Tuning an antibody Fv against elongation factor P 2

The starting design was an antibody Fv that sat against elongation factor P 2 (efp2) from Mesorhizobium japonicum, gripping a patch of strands and loops mainly with CDR-H2, CDR-H3 and CDR-L3.

Target sequence: MVKVIASSLRKGNVVDKDGKLYVILFAENIHPGKGTPVTQLDMRRIGDGVKVSERYRTTEQVERAYVEEREHTFLYADGEGFHFMNPETYDQVAVSEAVVGDAAPYLQEGMPVQVSQFNGIAISLVLPQRATFEVVETEPTTKGQTASSSYKPAVLSNGVRTAVPPHIAPGTRVVVMTADGSYVERAKD

Starting design: VH: QVQLVQSGAEVKKPGSSVKVSCKASGGTFWDYAISWVRQAPGQGLEWMGSIIPEFGTALYAQKFQGRVTITADESTSTAYMELSSLRSEDTAVYYCARVGWKGWSFYMDVWGQGTLVTVSS VL: SYELTQPPSVSVAPGQTARITCGANNIGSKSVHWYQQKAGQAPVLVVSSDSNRPSGIPERISGSNSGNTATLTISRVEAGDEADYYCQVWDRSSQHYVFGTGTKVTVL

The two are predicted to dock like this:
């Protein structure tokens, strides 16, 4: 166990609180104009999956458990789960849908992923921040009214629904955030 | 007080499969991983694999990779171990055990009673 | 692969002290756990994390770990201590549980 300051904690870290292990789902450092900076942690308890939210002073000491992070390459998904390969050993591992969660539609063949392991068992994944997908459905731009610059609904090639700028047409490749599918930019290729 | 109750003894022919169950009673499974450990007659303990039921993903000992399948049903507090392509060397008592931990310290704090699997022609 | 070596047997007179060793390179940097297995029974955890004694385990059973040797010590040995004893670690590099070769304790 290693003590760290709360503001250093990130999604995928594991903390030991009162003999229970929690995986960080979301971490935010909050710096109010008045008052003490705090770290907001949303966490999930290992074993029963209970979610908790807690606030710490940003400088408060928290015990971080040793969780091994190992880079893997995504291969494919099937009825048994999501299959990854260790690029050094070529060993393949199947990871359950429960661990992959909302990241599932953003996985692409060959994508590098950090796999966090507790006792050798995958407990979370960290994808690259951005990924490129094709827009397969979107509404035509409404004629004569572009001044609002309203984003329009779109469906990506992975099935994710998002919003894109009015000038994006079906077939356009776009860069999105893997956290929530939000549009970043048109792909440069 | 958690107790682990295993399925009864089995006699199997070479080349077949066996599936052993391990049911938790008298407590909760909420703070657990389940390990499978076997012991051939007159021999020591040999770890086969582990699962955290909530995550549904198992870790296997390299020796058994490809022959063993470990699963769990959290709703019934039951874990399963299936060993395929049985040979006479697979004759052993098979134990399930609850994993306890502290930091990087992992150990088996509650053991099932054991299931004898005999592989004979 | 990481191996834990134990003496095959230890003989001890009642009332005396039995010491069971578990040897491996740099085992003192690892957490060692110990199990007692009486004939025909499942193993029982008797020491965790080198020296922690689970509830119900008598204080005369203790553990230590430094250097290349972990040791389980049974003071004032009784006939009921006759059993096989196994050490165990979790090896991070291989992601395997490793059990020692086992020690049969005989009470004469």

Numbering is sequential along each chain. Antibody residues are marked VH or VL, and all others belong to the target. The three CDRs gathered around the target's Phe118 to Ile121 stretch, flanked by salt bridges from VH Glu54 to Arg44 and from VL Arg92 to Glu68. Every structure and outcome here came from computer prediction, with nothing measured at the bench.

The first round tried VH p.Phe106Trp in CDR-H3, where the phenylalanine lay against Phe118 and Asn119. Predicted binding was essentially unchanged, so the starting design remained the baseline, the best design so far. Tryptophan kept both contacts and reached Tyr66, but VH Trp101 lost touch with Phe118, which may have offset the gain.

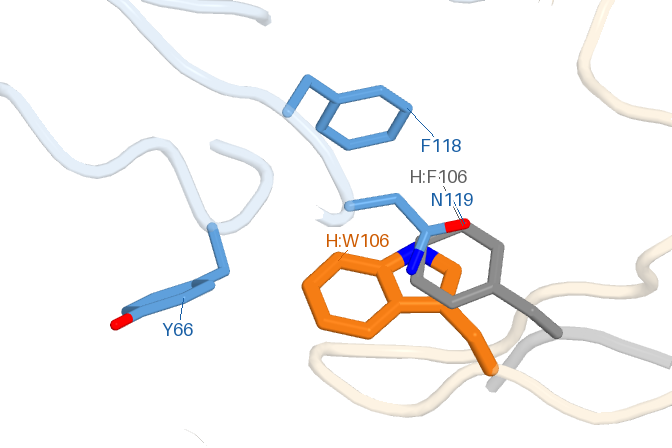
VH p.Phe106Trp, with the old side chain in gray, the new one in orange, and target Tyr66, Phe118 and Asn119 in blue. Throughout, dashed lines are the polar contacts of just the one model drawn; the text counts only contacts that most of the models share.

VH p.Phe106Arg replaced the same ring, beside Phe118 and Asn119, with a flexible, positively charged chain. It was predicted to impair binding severely and was dropped. The antibody could no longer be placed reliably, which suggests that this spot needs an aromatic surface or tolerates charge poorly.

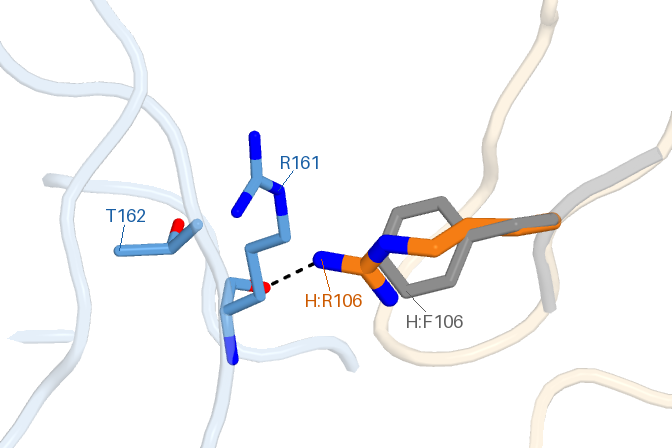
VH p.Phe106Arg, with the old binder laid onto the new pose and target Arg161 and Thr162 drawn.

Also in CDR-H3, VH p.Trp101Met changed a residue that rested on Leu21 and Phe118. The prediction was for impaired binding, and tryptophan stayed. Methionine kept both partners and added Met1 and Ala65, while VH Thr57 lost its hydrogen bond to the Ser96 backbone. A thin, flexible chain may touch more residues yet cover a hydrophobic patch less well than a broad ring.

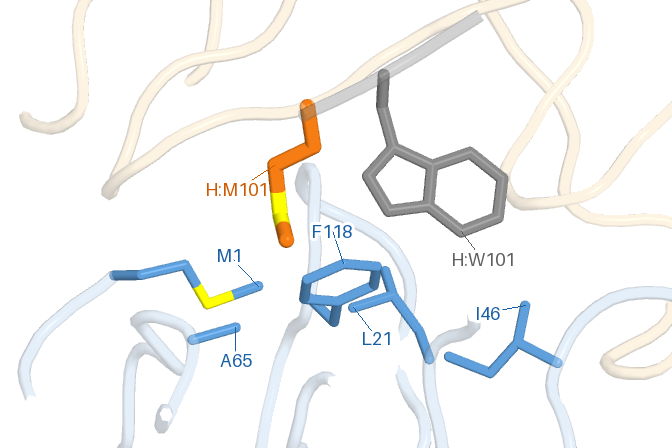
VH p.Trp101Met among target Met1, Leu21, Ile46, Ala65 and Phe118.

Next, VH p.Phe106Tyr added a hydroxyl to the ring touching Phe118 and Asn119. This was predicted to improve binding and became the baseline. Tyrosine preserved the packing and formed a hydrogen bond to the Asn119 backbone, and VL Tyr97 also settled against Asn119. The likely advantage was a new polar anchor that cost none of the aromatic fit.

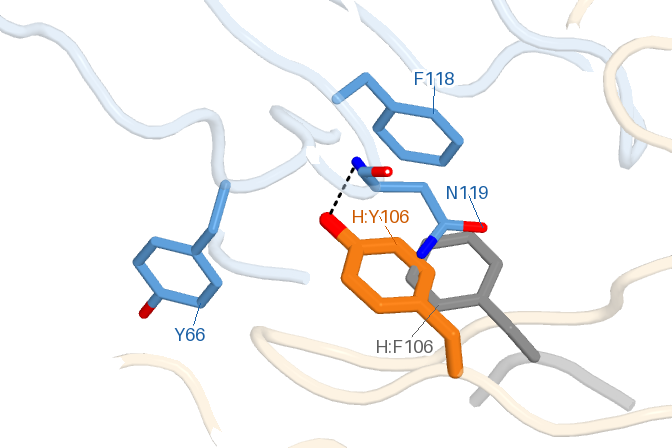
VH p.Phe106Tyr beside target Tyr66, Phe118 and Asn119.

In CDR-L3, VL p.Arg92Trp exchanged the arginine paired with Glu68 for a large aromatic residue. Predicted binding was badly impaired, so the baseline held. No dependable pose emerged to inspect, but a neutral ring cannot form a salt bridge, and losing that pairing is a plausible cause.

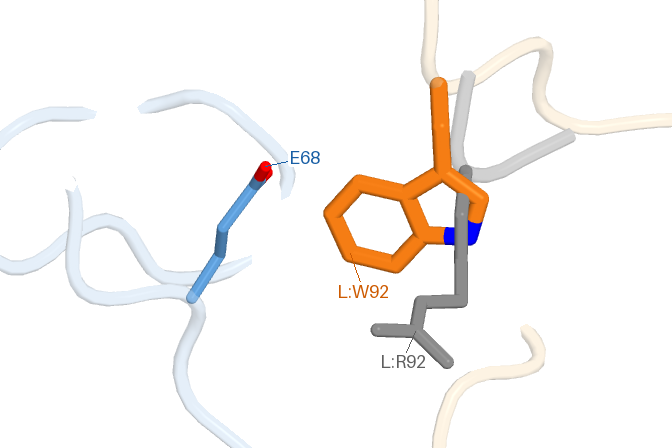
VL p.Arg92Trp with target Glu68.

VH p.Ile52Tyr altered a CDR-H2 residue that leaned on Ile121. The mutation was predicted to impair binding sharply and was set aside. Tyrosine touched Phe118 and Asn119 as well as Ile121, but nearby VH Glu54 lost both its salt bridge to Arg44 and its hydrogen bond to the Gly47 backbone. The extra bulk probably pushed the loop out of register.

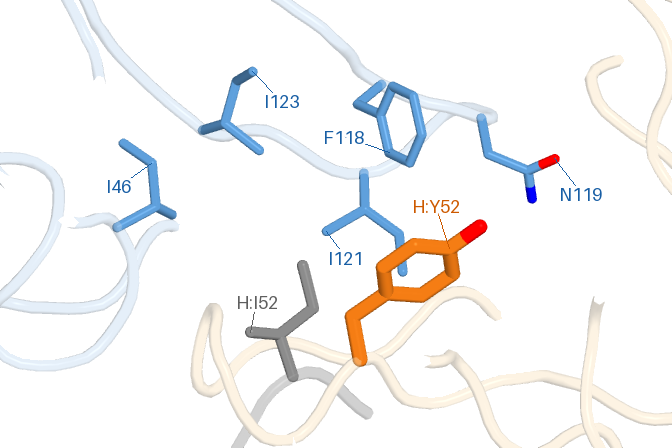
VH p.Ile52Tyr among target Ile46, Phe118, Asn119, Ile121 and Ile123.

The following round brought VL p.Trp90Asp, at a tryptophan lying against Asn119 and Gly120. A large impairment of binding was predicted, and tryptophan was retained. The modelled complex was too uncertain to read contacts from. Presumably a short, charged side chain could not replace the broad surface that had supported this target loop.

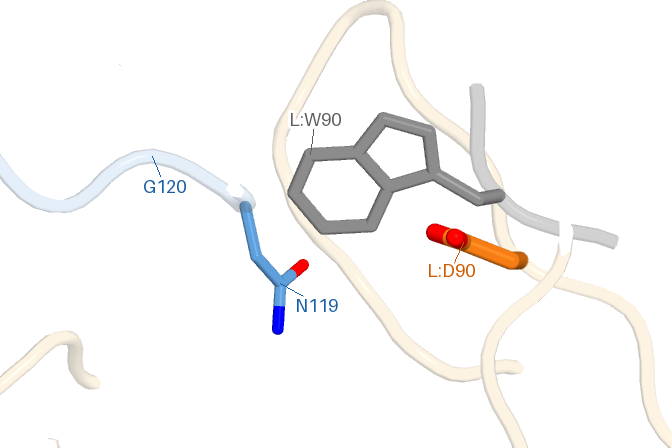
VL p.Trp90Asp with target Asn119 and Gly120.

In CDR-H1, VH p.Trp30Ser replaced a tryptophan that had no consistent contact with the target. Binding was predicted to improve, and serine joined VH Tyr106 in the baseline. It nestled against Gly47 and hydrogen bonded to its backbone. VH Phe55 gained contacts with Ile46 and Ala98 while giving up Arg44 and a backbone hydrogen bond to Ser96. A small polar residue may have let CDR-H1 approach more closely, although VH Asp31 now sat near the like-charged Asp48.

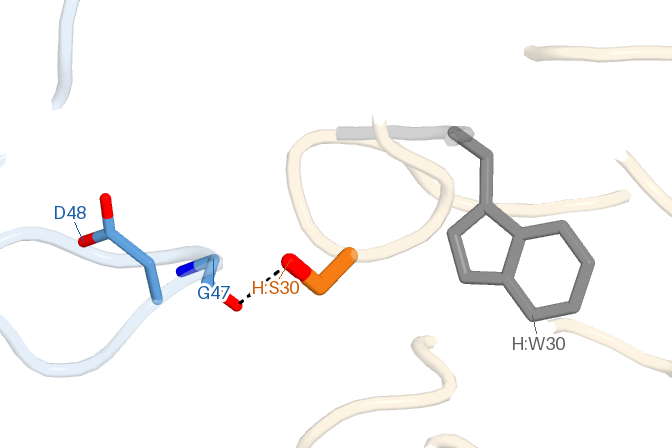
VH p.Trp30Ser near target Gly47 and Asp48, with the old binder laid onto the new pose.

Back in CDR-H2, VH p.Leu59Asp changed a leucine touching Gly120 and Ile121. It was predicted to impair binding heavily and went no further. Aspartate kept those neighbors, but VH Ser30 lost its hold on Gly47 and VH Asp31 lost a salt bridge to Lys20. A negative charge with no evident partner may have been costly enough here to disturb distant contacts.

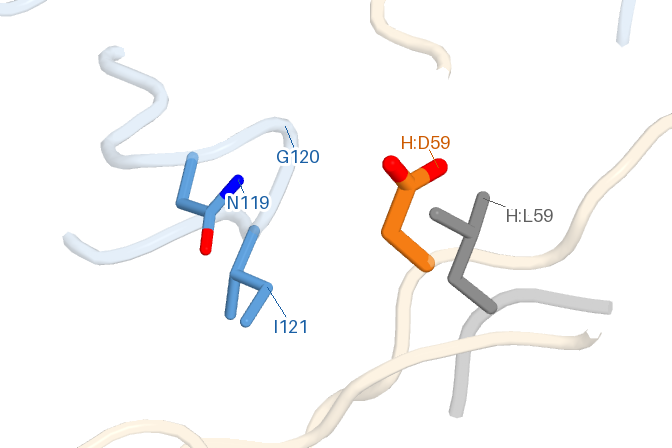
VH p.Leu59Asp beside target Asn119, Gly120 and Ile121.

VH p.Val99Gln lengthened a CDR-H3 residue that only grazed Asn119. The result was a severe predicted impairment of binding, leaving the baseline as it was. There was no trustworthy pose, and so faint an original contact does not explain the loss. Valine might help hold CDR-H3 in shape.

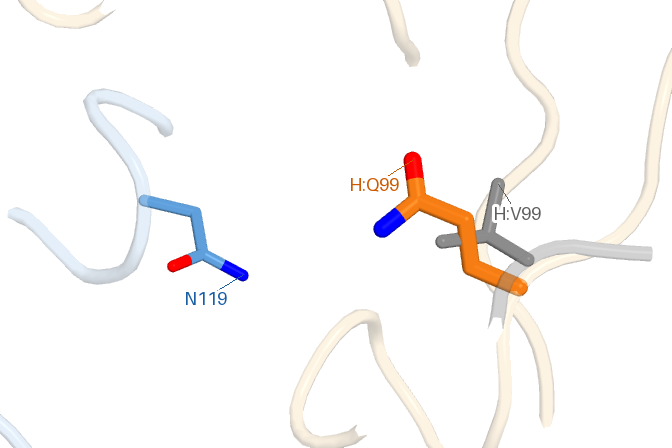
VH p.Val99Gln with target Asn119.

VH p.Leu59Asn returned to the leucine against Gly120 and Ile121. Predicted binding improved slightly, and the mutation was carried forward. Asparagine kept both contacts and hydrogen bonded to the Asn119 backbone, while VL Gln95 traded its hydrogen bond with Gln117 for one to the Gly120 backbone. Asparagine is about the size of aspartate but is neutral and can donate a hydrogen bond, which probably explains their different outcomes.

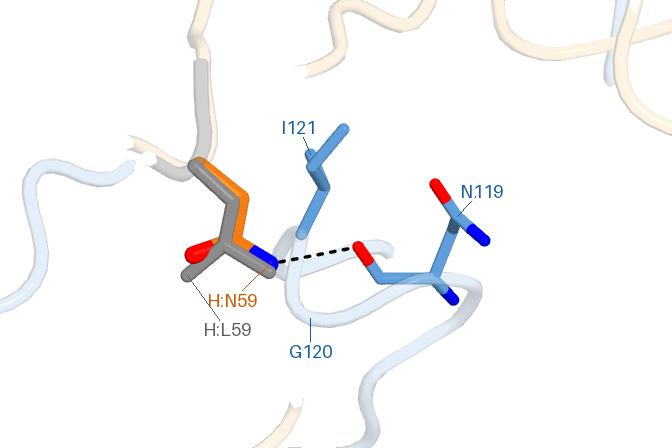
VH p.Leu59Asn beside target Asn119, Gly120 and Ile121.

Another round tested VH p.Trp104Met, where the CDR-H3 tryptophan lay along Tyr66, Val67 and Glu68. It made little difference to predicted binding, and the baseline kept tryptophan. Methionine covered the same residues, so a sizeable hydrophobic side chain may be enough here. Elsewhere, VH Ser30 gained contacts with Asp48 as VH Glu54 and VH Phe55 lost some of theirs.

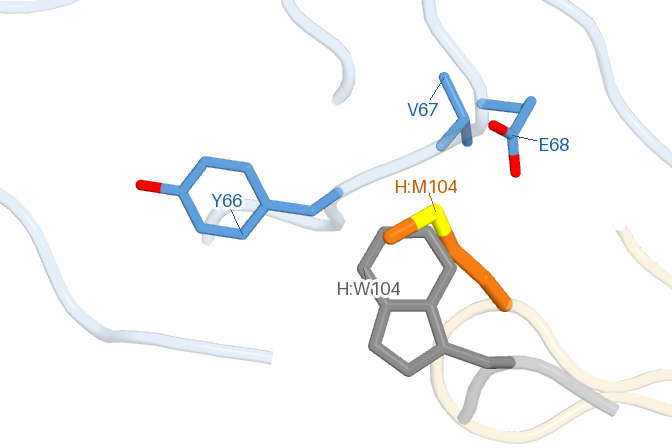
VH p.Trp104Met along target Tyr66, Val67 and Glu68.

VH p.Asp31His swapped out the CDR-H1 aspartate that formed a salt bridge with Lys20. This was predicted to impair binding greatly and was not kept. Histidine hydrogen bonded to Asp16 and touched Gly19, Lys20 and Leu21, but the whole pose shifted. VH Glu54 left Gly47, and VH Ser50 lost a hydrogen bond to Asn119. The new contacts apparently could not repay the lost charge pair and the displacement.

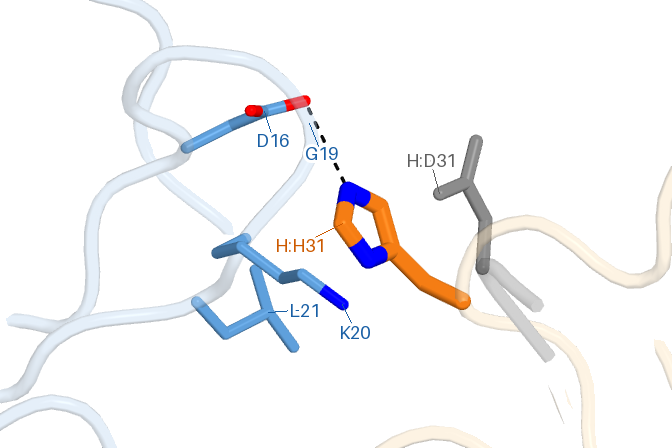
VH p.Asp31His near target Asp16, Gly19, Lys20 and Leu21, with the old binder laid onto the new pose.

VH p.Phe55Tyr put a hydroxyl on the CDR-H2 ring seated among Ile46, Ala98, Val99 and Ile123. Binding was predicted to be impaired, so phenylalanine remained. Tyrosine kept Val99 and Ile123 but exchanged Ile46 and Ala98 for Arg44, and VH Glu54 lost Gly47. The hydroxyl likely suited this hydrophobic pocket poorly, whereas at VH position 106 it had found a backbone partner.

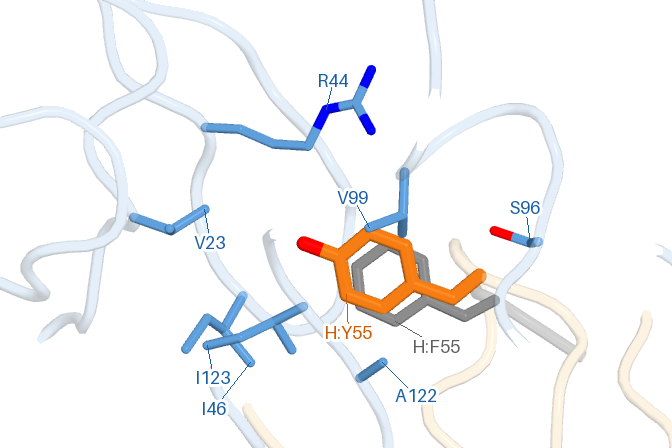
VH p.Phe55Tyr among target residues including Arg44, Ile46, Val99 and Ile123.

The best design overall was VH p.Trp30Ser + p.Leu59Asn + p.Phe106Tyr, with VL unchanged. Together these mutations were predicted to improve binding greatly over the start, and the interface was modelled with confidence.

Final design: VH: QVQLVQSGAEVKKPGSSVKVSCKASGGTFSDYAISWVRQAPGQGLEWMGSIIPEFGTANYAQKFQGRVTITADESTSTAYMELSSLRSEDTAVYYCARVGWKGWSYYMDVWGQGTLVTVSS VL: SYELTQPPSVSVAPGQTARITCGANNIGSKSVHWYQQKAGQAPVLVVSSDSNRPSGIPERISGSNSGNTATLTISRVEAGDEADYYCQVWDRSSQHYVFGTGTKVTVL

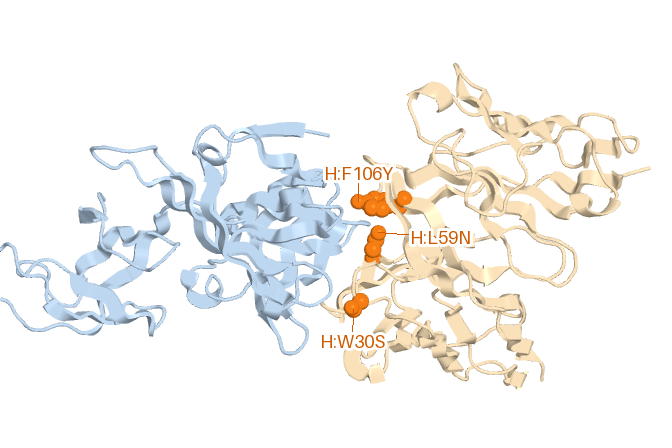
The final complex, with the target in pale blue, the binder in pale orange and the side chains that differ from the start as orange spheres.

Against this target, the predictions favored enclosing Phe118 to Ile121 with rings and neutral hydrogen bonding groups: tyrosine at VH 106, tryptophan at VH 101 and VL 90, and, by a small margin, asparagine at VH 59. Around that center they favored phenylalanine in the hydrophobic pocket at VH 55, a small polar residue at VH 30, and the charge pairs of VH Asp31 with Lys20, VH Glu54 with Arg44 and VL Arg92 with Glu68. VH 104 accepted either tryptophan or methionine. The changes to avoid were new charges beside the Asn119 loop, larger residues in place of VH Ile52 or VH Val99, a hydroxyl at VH 55, and trading a salt bridge for extra packing.